# Substitutions in a nanobody against a DUF4919 domain-containing protein

The target is a DUF4919 domain-containing protein from Actinomycetes, shown here as a sequence that may be one domain of it.

Target sequence: MSFDQSMETYALDPTPEHLEVLQRDIMALPDYDPLVQIAAVTTPLQQAGDHQGIVDALTSRMPGLFLAPGAHARLFRAYTELGDQAAADRERKFALLSMDAIRSSGTGEEEHPFRVLRVEDQYEVLAALGQHPSSQRTLSDERGDFDVHTVGEDREVWFELLWRERDRED

The binder is a nanobody (VHH), numbered sequentially along the chain shown.

Starting design: EVQLVESGGGLVQAGESLRLSCAASGSISNFLFIGWYRQPPGKQREGVAAIPKSGRTYYAESVKGRFAISKANAKNTVYLQMNSLRPEDTAVYYCKVNTGTAAYWGQGTQVTVSS

Backbone model:
């Protein structure tokens, strides 16, 4: 299924099966980067009030940023400042869809980790949950590849790093 | 479903100029992003120049002042004027467009700059 088809399918009918196909299609895009630093790219532009610069920077990385809740939220805010309400409404919907995709993928427990396409998406999820990580570790085993965040005394939030399994597929 | 065809590549001597063209099968006025990328021998593909829908132009530091990107909406064509070429500019050059939900790449055109 092409990315266009899987994206439309998931947006209209957000099932786990449709999400899995869309995530695989996103990870196959040439401009997909699981280590993208959206905050680092956009913070200087935000501080300068350069809302068009934010739109330009993030749209130049599309569709590889699709389902990045931080990217869609920043586009929503930038388009709002520019007065492009149609684009802002679209990006707000994608921001909500992107967050829901991650938060519905698990509970954050070891047995049911959240599943993410990007390192930076983890911090958007933690912020949405009101969790304040103090440390983290990375581990790999026969179940997959994970980042594990300590968020309180003996409390952890687990994220599965989806691109790591794809990278090892051959 | 956009097809992109690059042209204008070739072999030139250092200091010379080339103009690359990227012809699109559909209207380019609505693309969110239009850009040129290059892949030097044995290296990863890297961005060179961009002209998003806003019309602002962006350049990699290594080509600023030497390269110029432009577009002709009526011809559905994007150009890359490359001046003062250097051997390190040798690469396969690709154009890329995206609509926000799909990205399209051309087949590439070889640029070789001899010393």
């Amino acid at each position: 299924m092409s990315f266009d088809q899987s994206m439309e399918t998931y947006a209209l009918d957000p099932t786990p099966e449709h999400l899995e196909v869309l995530q695989r299609d996103i990870m196959a895009l040439p401009d997909y980067d699981p280590l993208v630093q959206i905050a680092a790219v956009t913070t200087p532009l935000q501080q300068a009030g350069d809302h068009q610069g934010i739109v330009d920077a993030l749209t130049s990385r599309m569709p590889g940023l699709f389902l990045a809740p931080g990217a869609h939220a920043r586009l929503f805010r930038a388009y709002t400042e520019l007065g492009d309400q149609a684009a802002a409404d679209r990006e707000r919907k994608f921001a909500l869809l992107s967050m829901d995709a991650i938060r519905s993928s698990g509970t954050g427990e070891e047995e049911h980790p959240f599943r993410v396409l990007r390192v930076e998406d983890q911090y958007e999820v933690l912020a949405a949950l009101g969790q304040h990580p103090s440390s983290q570790r990375t581990l790999s085993d026969e179940r997959g590849d994970f980042d594990v965040h300590t968020v309180g005394e003996d409390r952890e939030v687990w994220f599965e790093l989806l691109w790591r399994e794809r990278d090892r597929e051959d | 479903e956009v097809q992109l065809v690059e042209s204008g590549g070739g072999l030139v001597q250092a200091g010379e100029s080339l103009r690359l063209s990227c012809a699109a099968s559909g209207s380019i006025s609505n693309f969110l992003f239009i850009g040129w990328y290059r892949q030097p021998p044995g290296k990863q593909r890297e961005g060179v120049a961009a002209i998003p829908k806003s019309g602002r132009t962006y350049y990699a530091e290594s080509v600023k002042g030497r390269f110029a990107i432009s577009k002709a909406n009526a011809k559905n064509t994007v150009y890359l004027q490359m001046n003062s070429l250097r051997p390190e500019d040798t690469a396969v050059y690709y154009c890329k467009v995206n609509t926000g939900t799909a990205a399209y790449w051309g087949q590439g055109t070889q640029v070789t700059v001899s010393s």

Structures and outcomes alike are computed, not measured: every statement about binding rests on how favorable a model predicts the interface to be.

## 1. K96N

The K96N substitution is predicted to reduce affinity for the target, so the starting design stays the running best. K96 sits in CDR3, where its positive charge forms a salt bridge with D31, an acidic residue in a target loop. Asparagine is polar but uncharged, so it cannot replace that ionic pairing, which probably accounts for the decline. The model does not place the variant reliably, and any new contacts of N96 remain unknown.

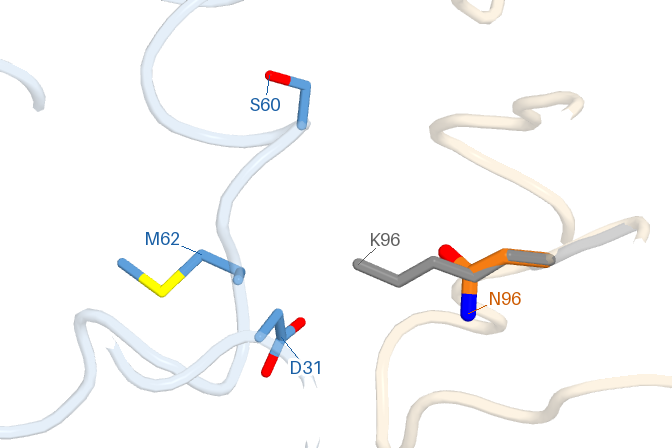
K96N laid onto the earlier design's pose, near target residues D31, S60 and M62; the old side chain is gray, the new one orange and the target's residues blue. Here and below, any dashes link polar atoms that lie close in one sampled model; the text goes by what most predictions agree on, which may be fewer bonds.

## 2. Y104N

The interface of the Y104N variant is likely worse than that of the running best, which is kept. Y104, near the end of CDR3, makes only marginal contact with the target's D4 in a helix. Asparagine is smaller and has no aromatic ring. It also brings no positive charge to face the acidic D4, so the substitution plausibly gives up surface without gaining a partner. With no trustworthy placement for the variant, this stays an inference.

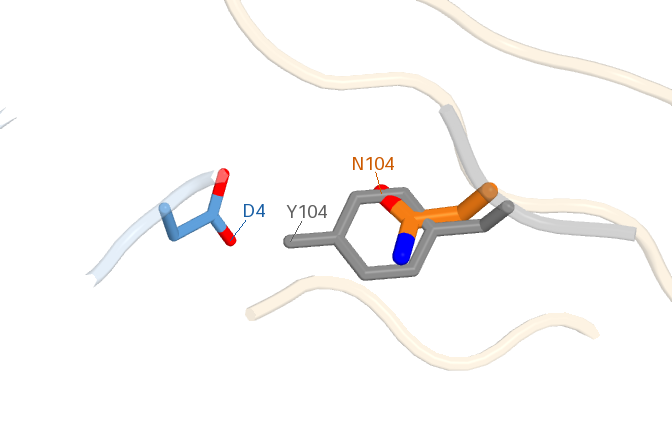
Y104N beside target residue D4.

## 3. S54G and T101Y

For the variant carrying S54G and T101Y, the binding affinity is predicted to decline, and the running best is unchanged. In CDR2, S54 packs against the target's Q52 and hydrogen-bonds to D56; in CDR3, T101 packs against M7. Glycine has no side chain with which to keep the S54 contacts, while tyrosine puts a large aromatic ring where a small threonine was. Either change could be responsible, and the pair does not show which. The new contacts cannot be read with confidence.

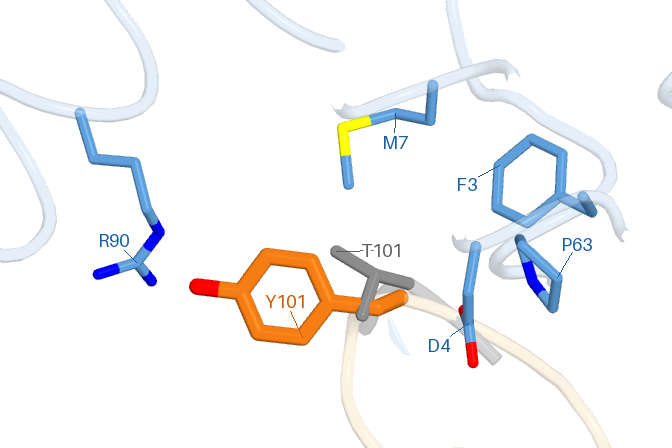
T101Y laid onto the earlier design's pose, near target residues F3, D4, M7, P63 and R90.

## 4. S54Y

The binder bearing S54Y underperforms the running best in the prediction and is set aside. This step tests position 54 alone. The serine it replaces is small and polar, packing on Q52 of the target and hydrogen-bonding to D56. Tyrosine keeps a hydroxyl group but adds a bulky ring, so size may be the difficulty here. The model gives no dependable position for Y54, which leaves its actual contacts open.

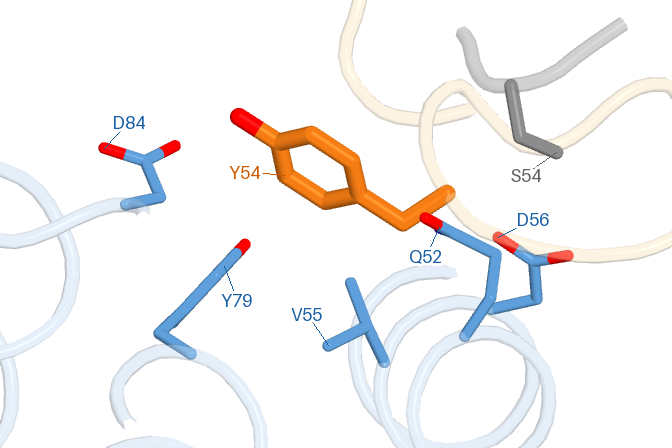
S54Y laid onto the earlier design's pose, near target residues Q52, V55, D56, Y79 and D84.

## 5. P52K and R56K

P52K with R56K — predicted call: worse, and the running best stands. Both positions lie in CDR2. P52 packs on the target's D56, and R56 forms a salt bridge with D50. Lysine keeps the positive charge at position 56 and adds one at position 52, close to acidic residues, so charge alone would not foretell a decline. The contacts do not explain the result: the variant's pose is uncertain, and the two substitutions are not separated.

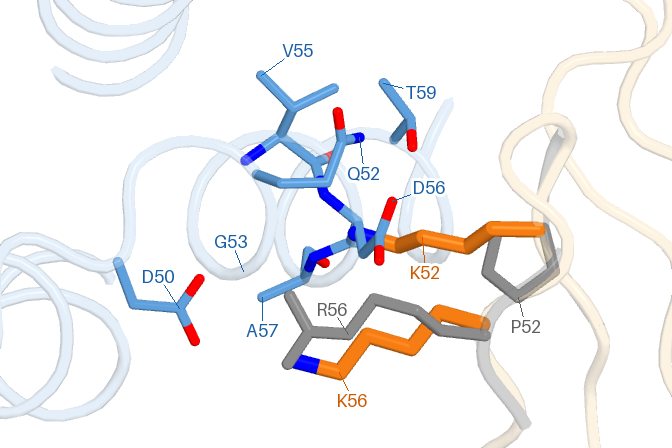
P52K and R56K laid onto the earlier design's pose, near target residues D50, Q52, G53, V55, D56, A57 and T59.

## 6. S54H and G100R

The effect of S54H and G100R together on predicted binding, judged against the running best, is a reduction; the starting design carries on. S54 contributes its packing on Q52 and its hydrogen bond to D56. G100, in CDR3, only grazes the target's M62 and P63. Both replacements are much larger than the residues they displace, and crowding is a plausible cause. The model does not settle on a reliable arrangement, so neither substitution can be singled out.

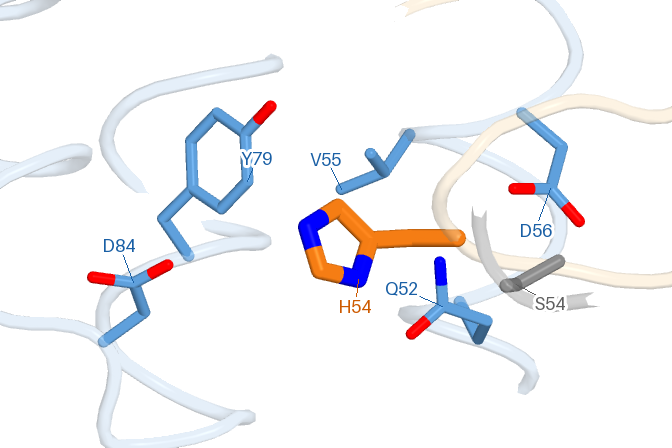
S54H laid onto the earlier design's pose, near target residues Q52, V55, D56, Y79 and D84.

## 7. R56E and T101V

The substitutions R56E and T101V are together predicted to reduce affinity for the target, and the running best does not change. R56 pairs its positive charge with the target's D50. Glutamate reverses that charge, setting acid against acid, which is a likely source of the loss. T101 packs on M7, and valine is close to threonine in size but less polar. Its own effect is hidden by its partner, and the variant has no pose firm enough to examine.

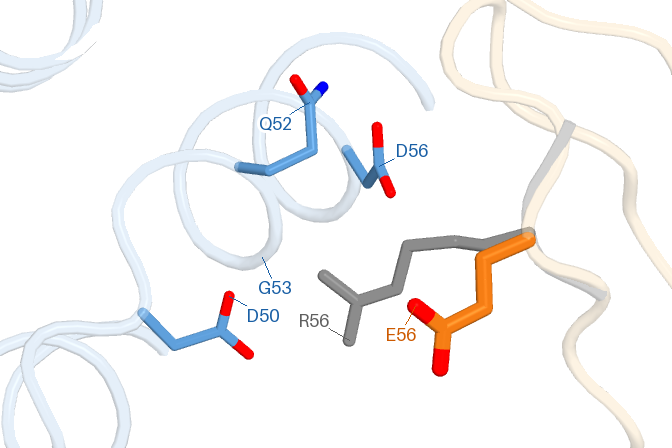
R56E laid onto the earlier design's pose, near target residues D50, Q52, G53 and D56.

## 8. T101G

The predicted interface of the T101G variant is likely worse than that of the running best, which is retained. Here position 101 changes alone. Threonine packs on M7, a hydrophobic residue in a target helix, whereas glycine has no side chain to offer it. Losing that contact is the simplest reading of the decline. How the rest of CDR3 would respond is unclear, because the predicted placement is not reliable.

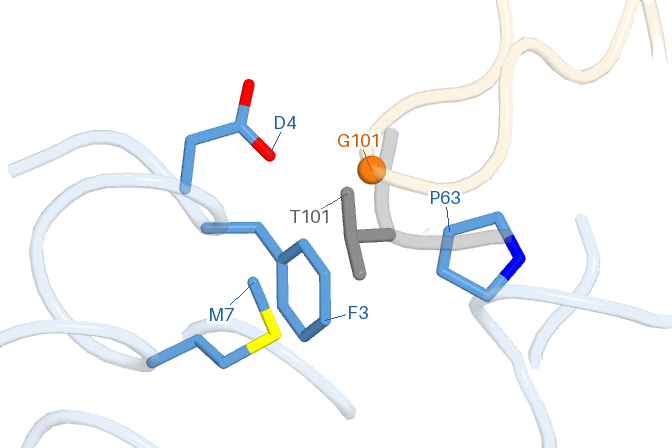
T101G near target residues F3, D4, M7 and P63.

## 9. P52L

For the P52L variant, the binding affinity is predicted to decline, so the starting design remains the running best. P52 packs on the target's D56. Leucine is also hydrophobic, but it is larger and more flexible, and an acidic neighbor gives its greasy side chain little to gain. That is only a tentative reason, since the model offers no trustworthy view of L52 against the target.

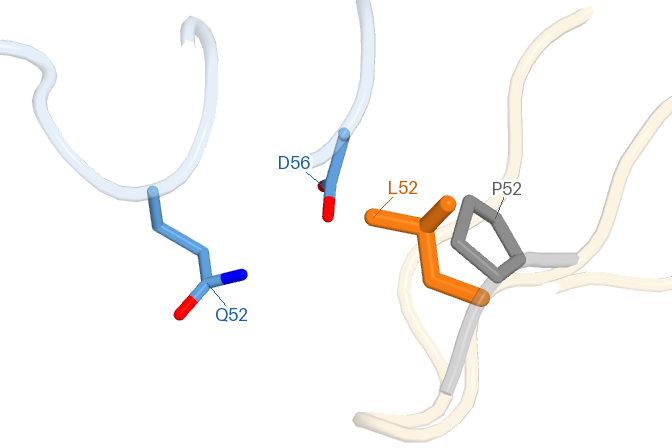
P52L laid onto the earlier design's pose, near target residues Q52 and D56.

## 10. F33I

The binder bearing F33I outperforms the running best by a wide margin in the prediction and becomes the new running best. In CDR1, F33 packs on S60 alone, while I33 packs on D56, T59 and S60. A smaller, nonaromatic side chain may simply suit this surface better.

Other contacts shift too. The side chains of Y37 and K96 gain hydrogen bonds to the target's backbone, at S60 and M62 respectively. N98 trades packing on M62 for packing on T59, and S54 loses its contacts with Q52 and D56. The gain therefore accompanies a wider rearrangement, not one contact alone.

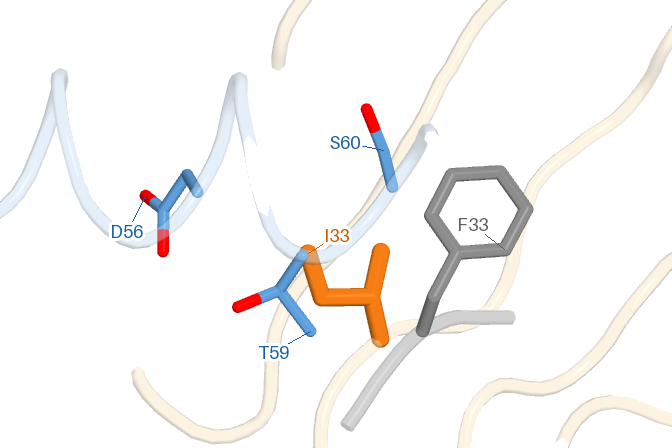
F33I near target residues D56, T59 and S60.

## 11. N98T

N98T — predicted call: far worse, and the F33I design stays the running best. In CDR3, the side chain of N98 hydrogen-bonds to the target's backbone at T59 and M62, and also packs on T59. T98 is left with only slight contact with those two residues. Threonine lacks asparagine's amide group, which probably explains why the hydrogen bonds disappear. W105 gains packing on the target's D31, but this does not offset the predicted loss.

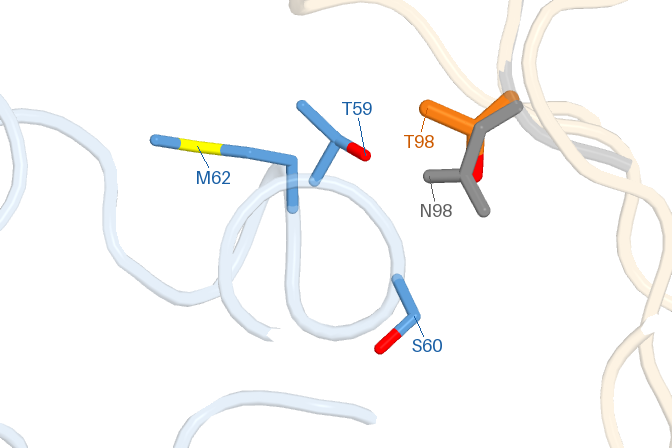
N98T near target residues T59, S60 and M62.

## 12. G100N

The effect of G100N on predicted binding, judged against the running best, is a reduction, and the substitution is not kept. G100 has only light contact with the target's T59 and M62. In the variant, the backbone of N100 hydrogen-bonds to the target's R90, and W105 packs on D31. Both look like gains, so the listed contacts do not explain the decline. A cost in reshaping CDR3 around a larger residue is possible but not shown.

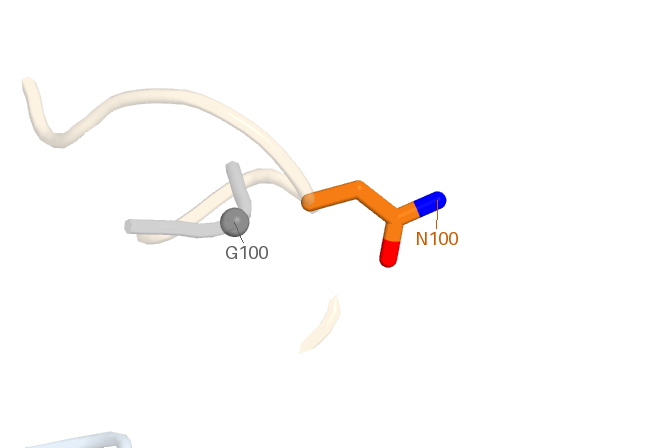
G100N, with no target residue close enough to be drawn.

## 13. A102K and Y104R

The substitutions A102K and Y104R are together predicted to enhance affinity for the target, and the pair is carried forward. In CDR3, A102 and Y104 each do little more than graze D4. K102 instead packs on D4, M7 and E8 and forms a salt bridge with E8, while R104 forms one with D4. Two positive side chains facing an acidic stretch of target helix make a plausible reason for the gain.

Elsewhere, R45 packs on P30, T101 on F3 and W105 on D31. The two substitutions come together, so their shares cannot be divided.

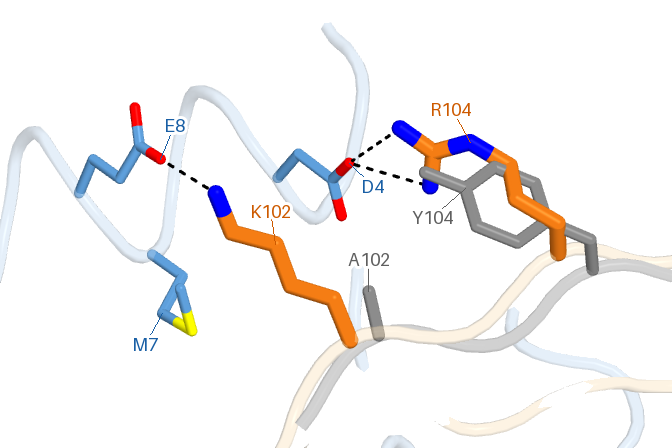
A102K and Y104R near target residues D4, M7 and E8.

## 14. K96S and R104K

The interface of the variant with K96S and R104K is likely far worse than that of the running best, which is kept. K96 now combines its salt bridge to D31 with side-chain hydrogen bonds to the target's backbone at S60 and M62. Serine is short and uncharged, so it cannot supply the same ionic contact. R104 pairs with D4, and lysine preserves that positive charge, which makes the loss at position 96 the likelier cause. The pair does not prove this, and the variant's pose is unreliable.

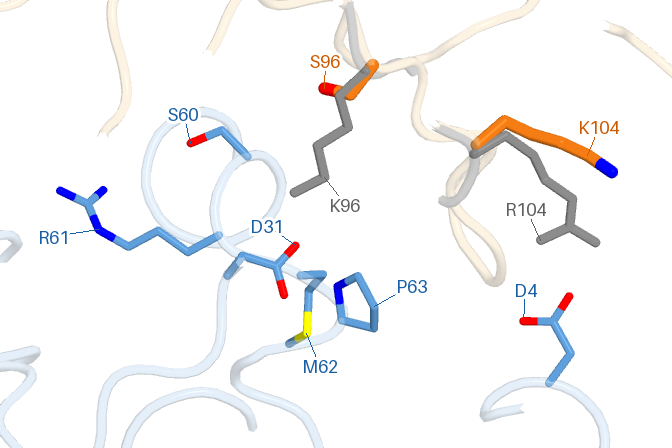
K96S and R104K laid onto the earlier design's pose, near target residues D4, D31, S60, R61, M62 and P63.

## 15. P52A and T101I

For the variant with P52A and T101I, the binding affinity is predicted to improve, and both substitutions are carried forward. In CDR3, T101 packs on the target's F3, M7 and F66. I101 keeps those contacts and adds M62 and F94. A larger hydrophobic side chain among hydrophobic residues is a sensible source of the gain. In CDR2, alanine reduces the packing of P52 on D56 to a light touch, so position 52 shows no new contact to credit. Its separate effect is untested.

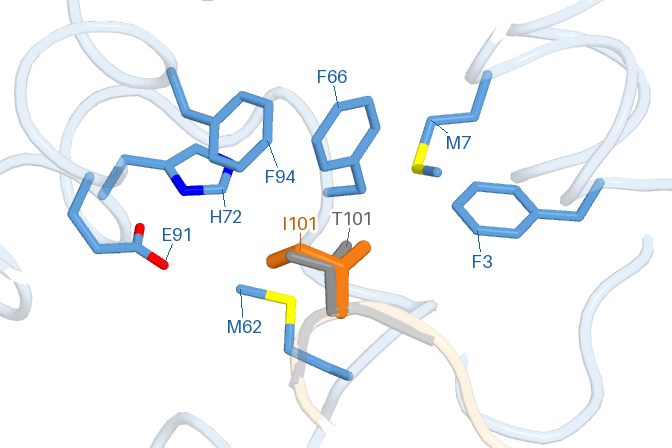
T101I near target residues F3, M7, M62, F66, H72, E91 and F94.

## 16. R56T and G100V

The binder bearing R56T and G100V underperforms the running best by a large margin in the prediction and is dropped. R56 still holds its salt bridge to the target's D50, and threonine has no charge with which to maintain it. G100 touches T59 and M62 only lightly, and valine adds bulk there. The lost charge is a reasonable suspect, but the two changes are not separated and the model gives no secure pose.

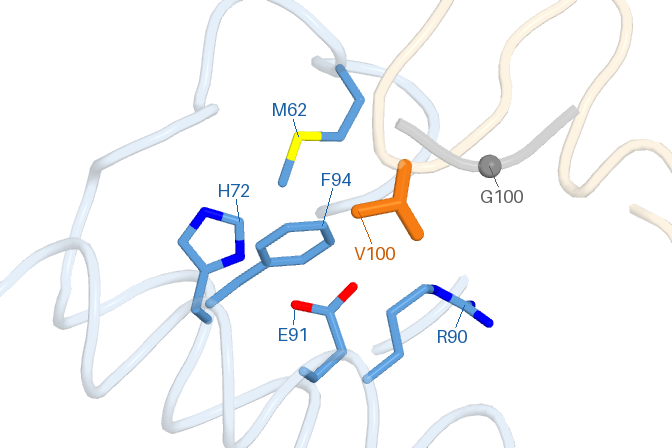
G100V near target residues M62, H72, R90, E91 and F94.

## 17. A103I

A103I — predicted call: far worse, and the running best holds. A103 sits in CDR3 with slight contact to the target's M62 and P63. Isoleucine is hydrophobic, as those neighbors are, yet it is considerably larger than alanine. Limited room at this position is therefore a more natural explanation than a mismatch in polarity. No dependable placement is available to confirm the crowding.

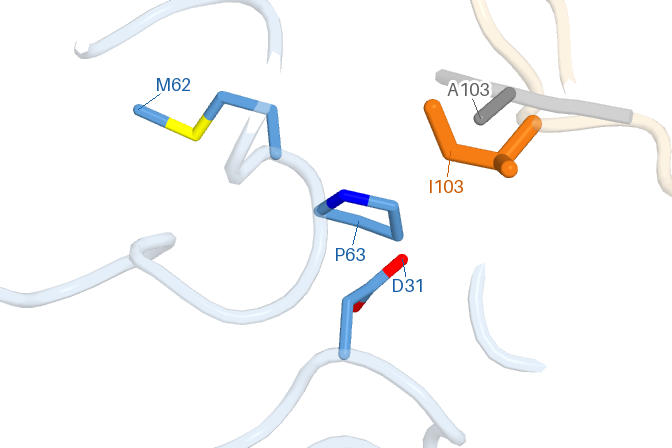
A103I laid onto the earlier design's pose, near target residues D31, M62 and P63.

## 18. I33K and A103Y

The effect of I33K and A103Y together on predicted binding, judged against the running best, is a large reduction, so neither is kept. I33 packs on the target's D56, T59 and S60; lysine would replace this hydrophobic side chain with a charged one. At position 103, tyrosine is far bulkier than alanine. Since A103I alone is also predicted to do far worse, size at position 103 may account for much of the loss. The share of K33 is unresolved, as is the variant's pose.

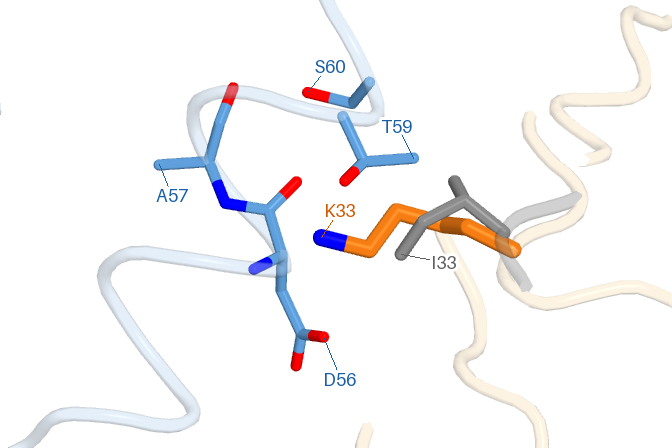
I33K laid onto the earlier design's pose, near target residues D56, A57, T59 and S60.

## The best design

The overall best is the design from step 15, which combines F33I, A102K, Y104R, P52A and T101I. It is predicted to bind far better than the starting design, and its modelled interface is confident.

Final design: EVQLVESGGGLVQAGESLRLSCAASGSISNFLIIGWYRQPPGKQREGVAAIAKSGRTYYAESVKGRFAISKANAKNTVYLQMNSLRPEDTAVYYCKVNTGIKARWGQGTQVTVSS

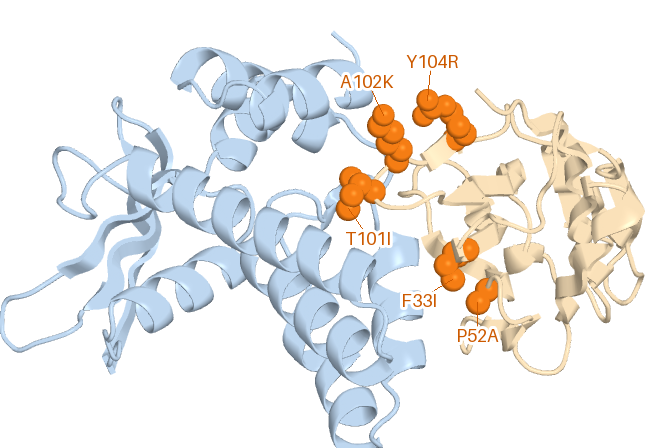
The whole final complex, with the target pale blue, the binder pale orange and the side chains that differ from the start shown as orange spheres.

## What this target wants from a binder

The predictions favor a CDR3 that matches positive charge to the target's acidic residues. K96 faces D31, K102 faces E8 and R104 faces D4. An uncharged residue at 96 fares worse whenever it is tried, though once alongside R104K. The gain from K102 and R104 is known only for the pair. In CDR2, R56 faces D50; every replacement there is predicted to do worse, including lysine, but always with a second substitution.

Between these charges, the target offers a hydrophobic patch of F3, M7, M62, F66 and F94. Isoleucine at 101 appears to suit it, although its gain arrives together with P52A. Glycine at 101 is unfavorable on its own. At 33, isoleucine is strongly preferred to phenylalanine, while lysine remains in doubt because it was tried only with A103Y.

N98 calls for a side chain that can hydrogen-bond to the target's backbone at T59 and M62, and threonine is a poor substitute. Positions 100 and 103 are best left small: G100N and A103I are each unfavorable alone, and the other larger residues appear only in losing pairs. At 52, leucine is disfavored, while alanine is tolerated in a winning pair. Position 54 is less clear. Its tested replacements all do worse in the starting design, yet serine's own contacts vanish when F33I improves the prediction.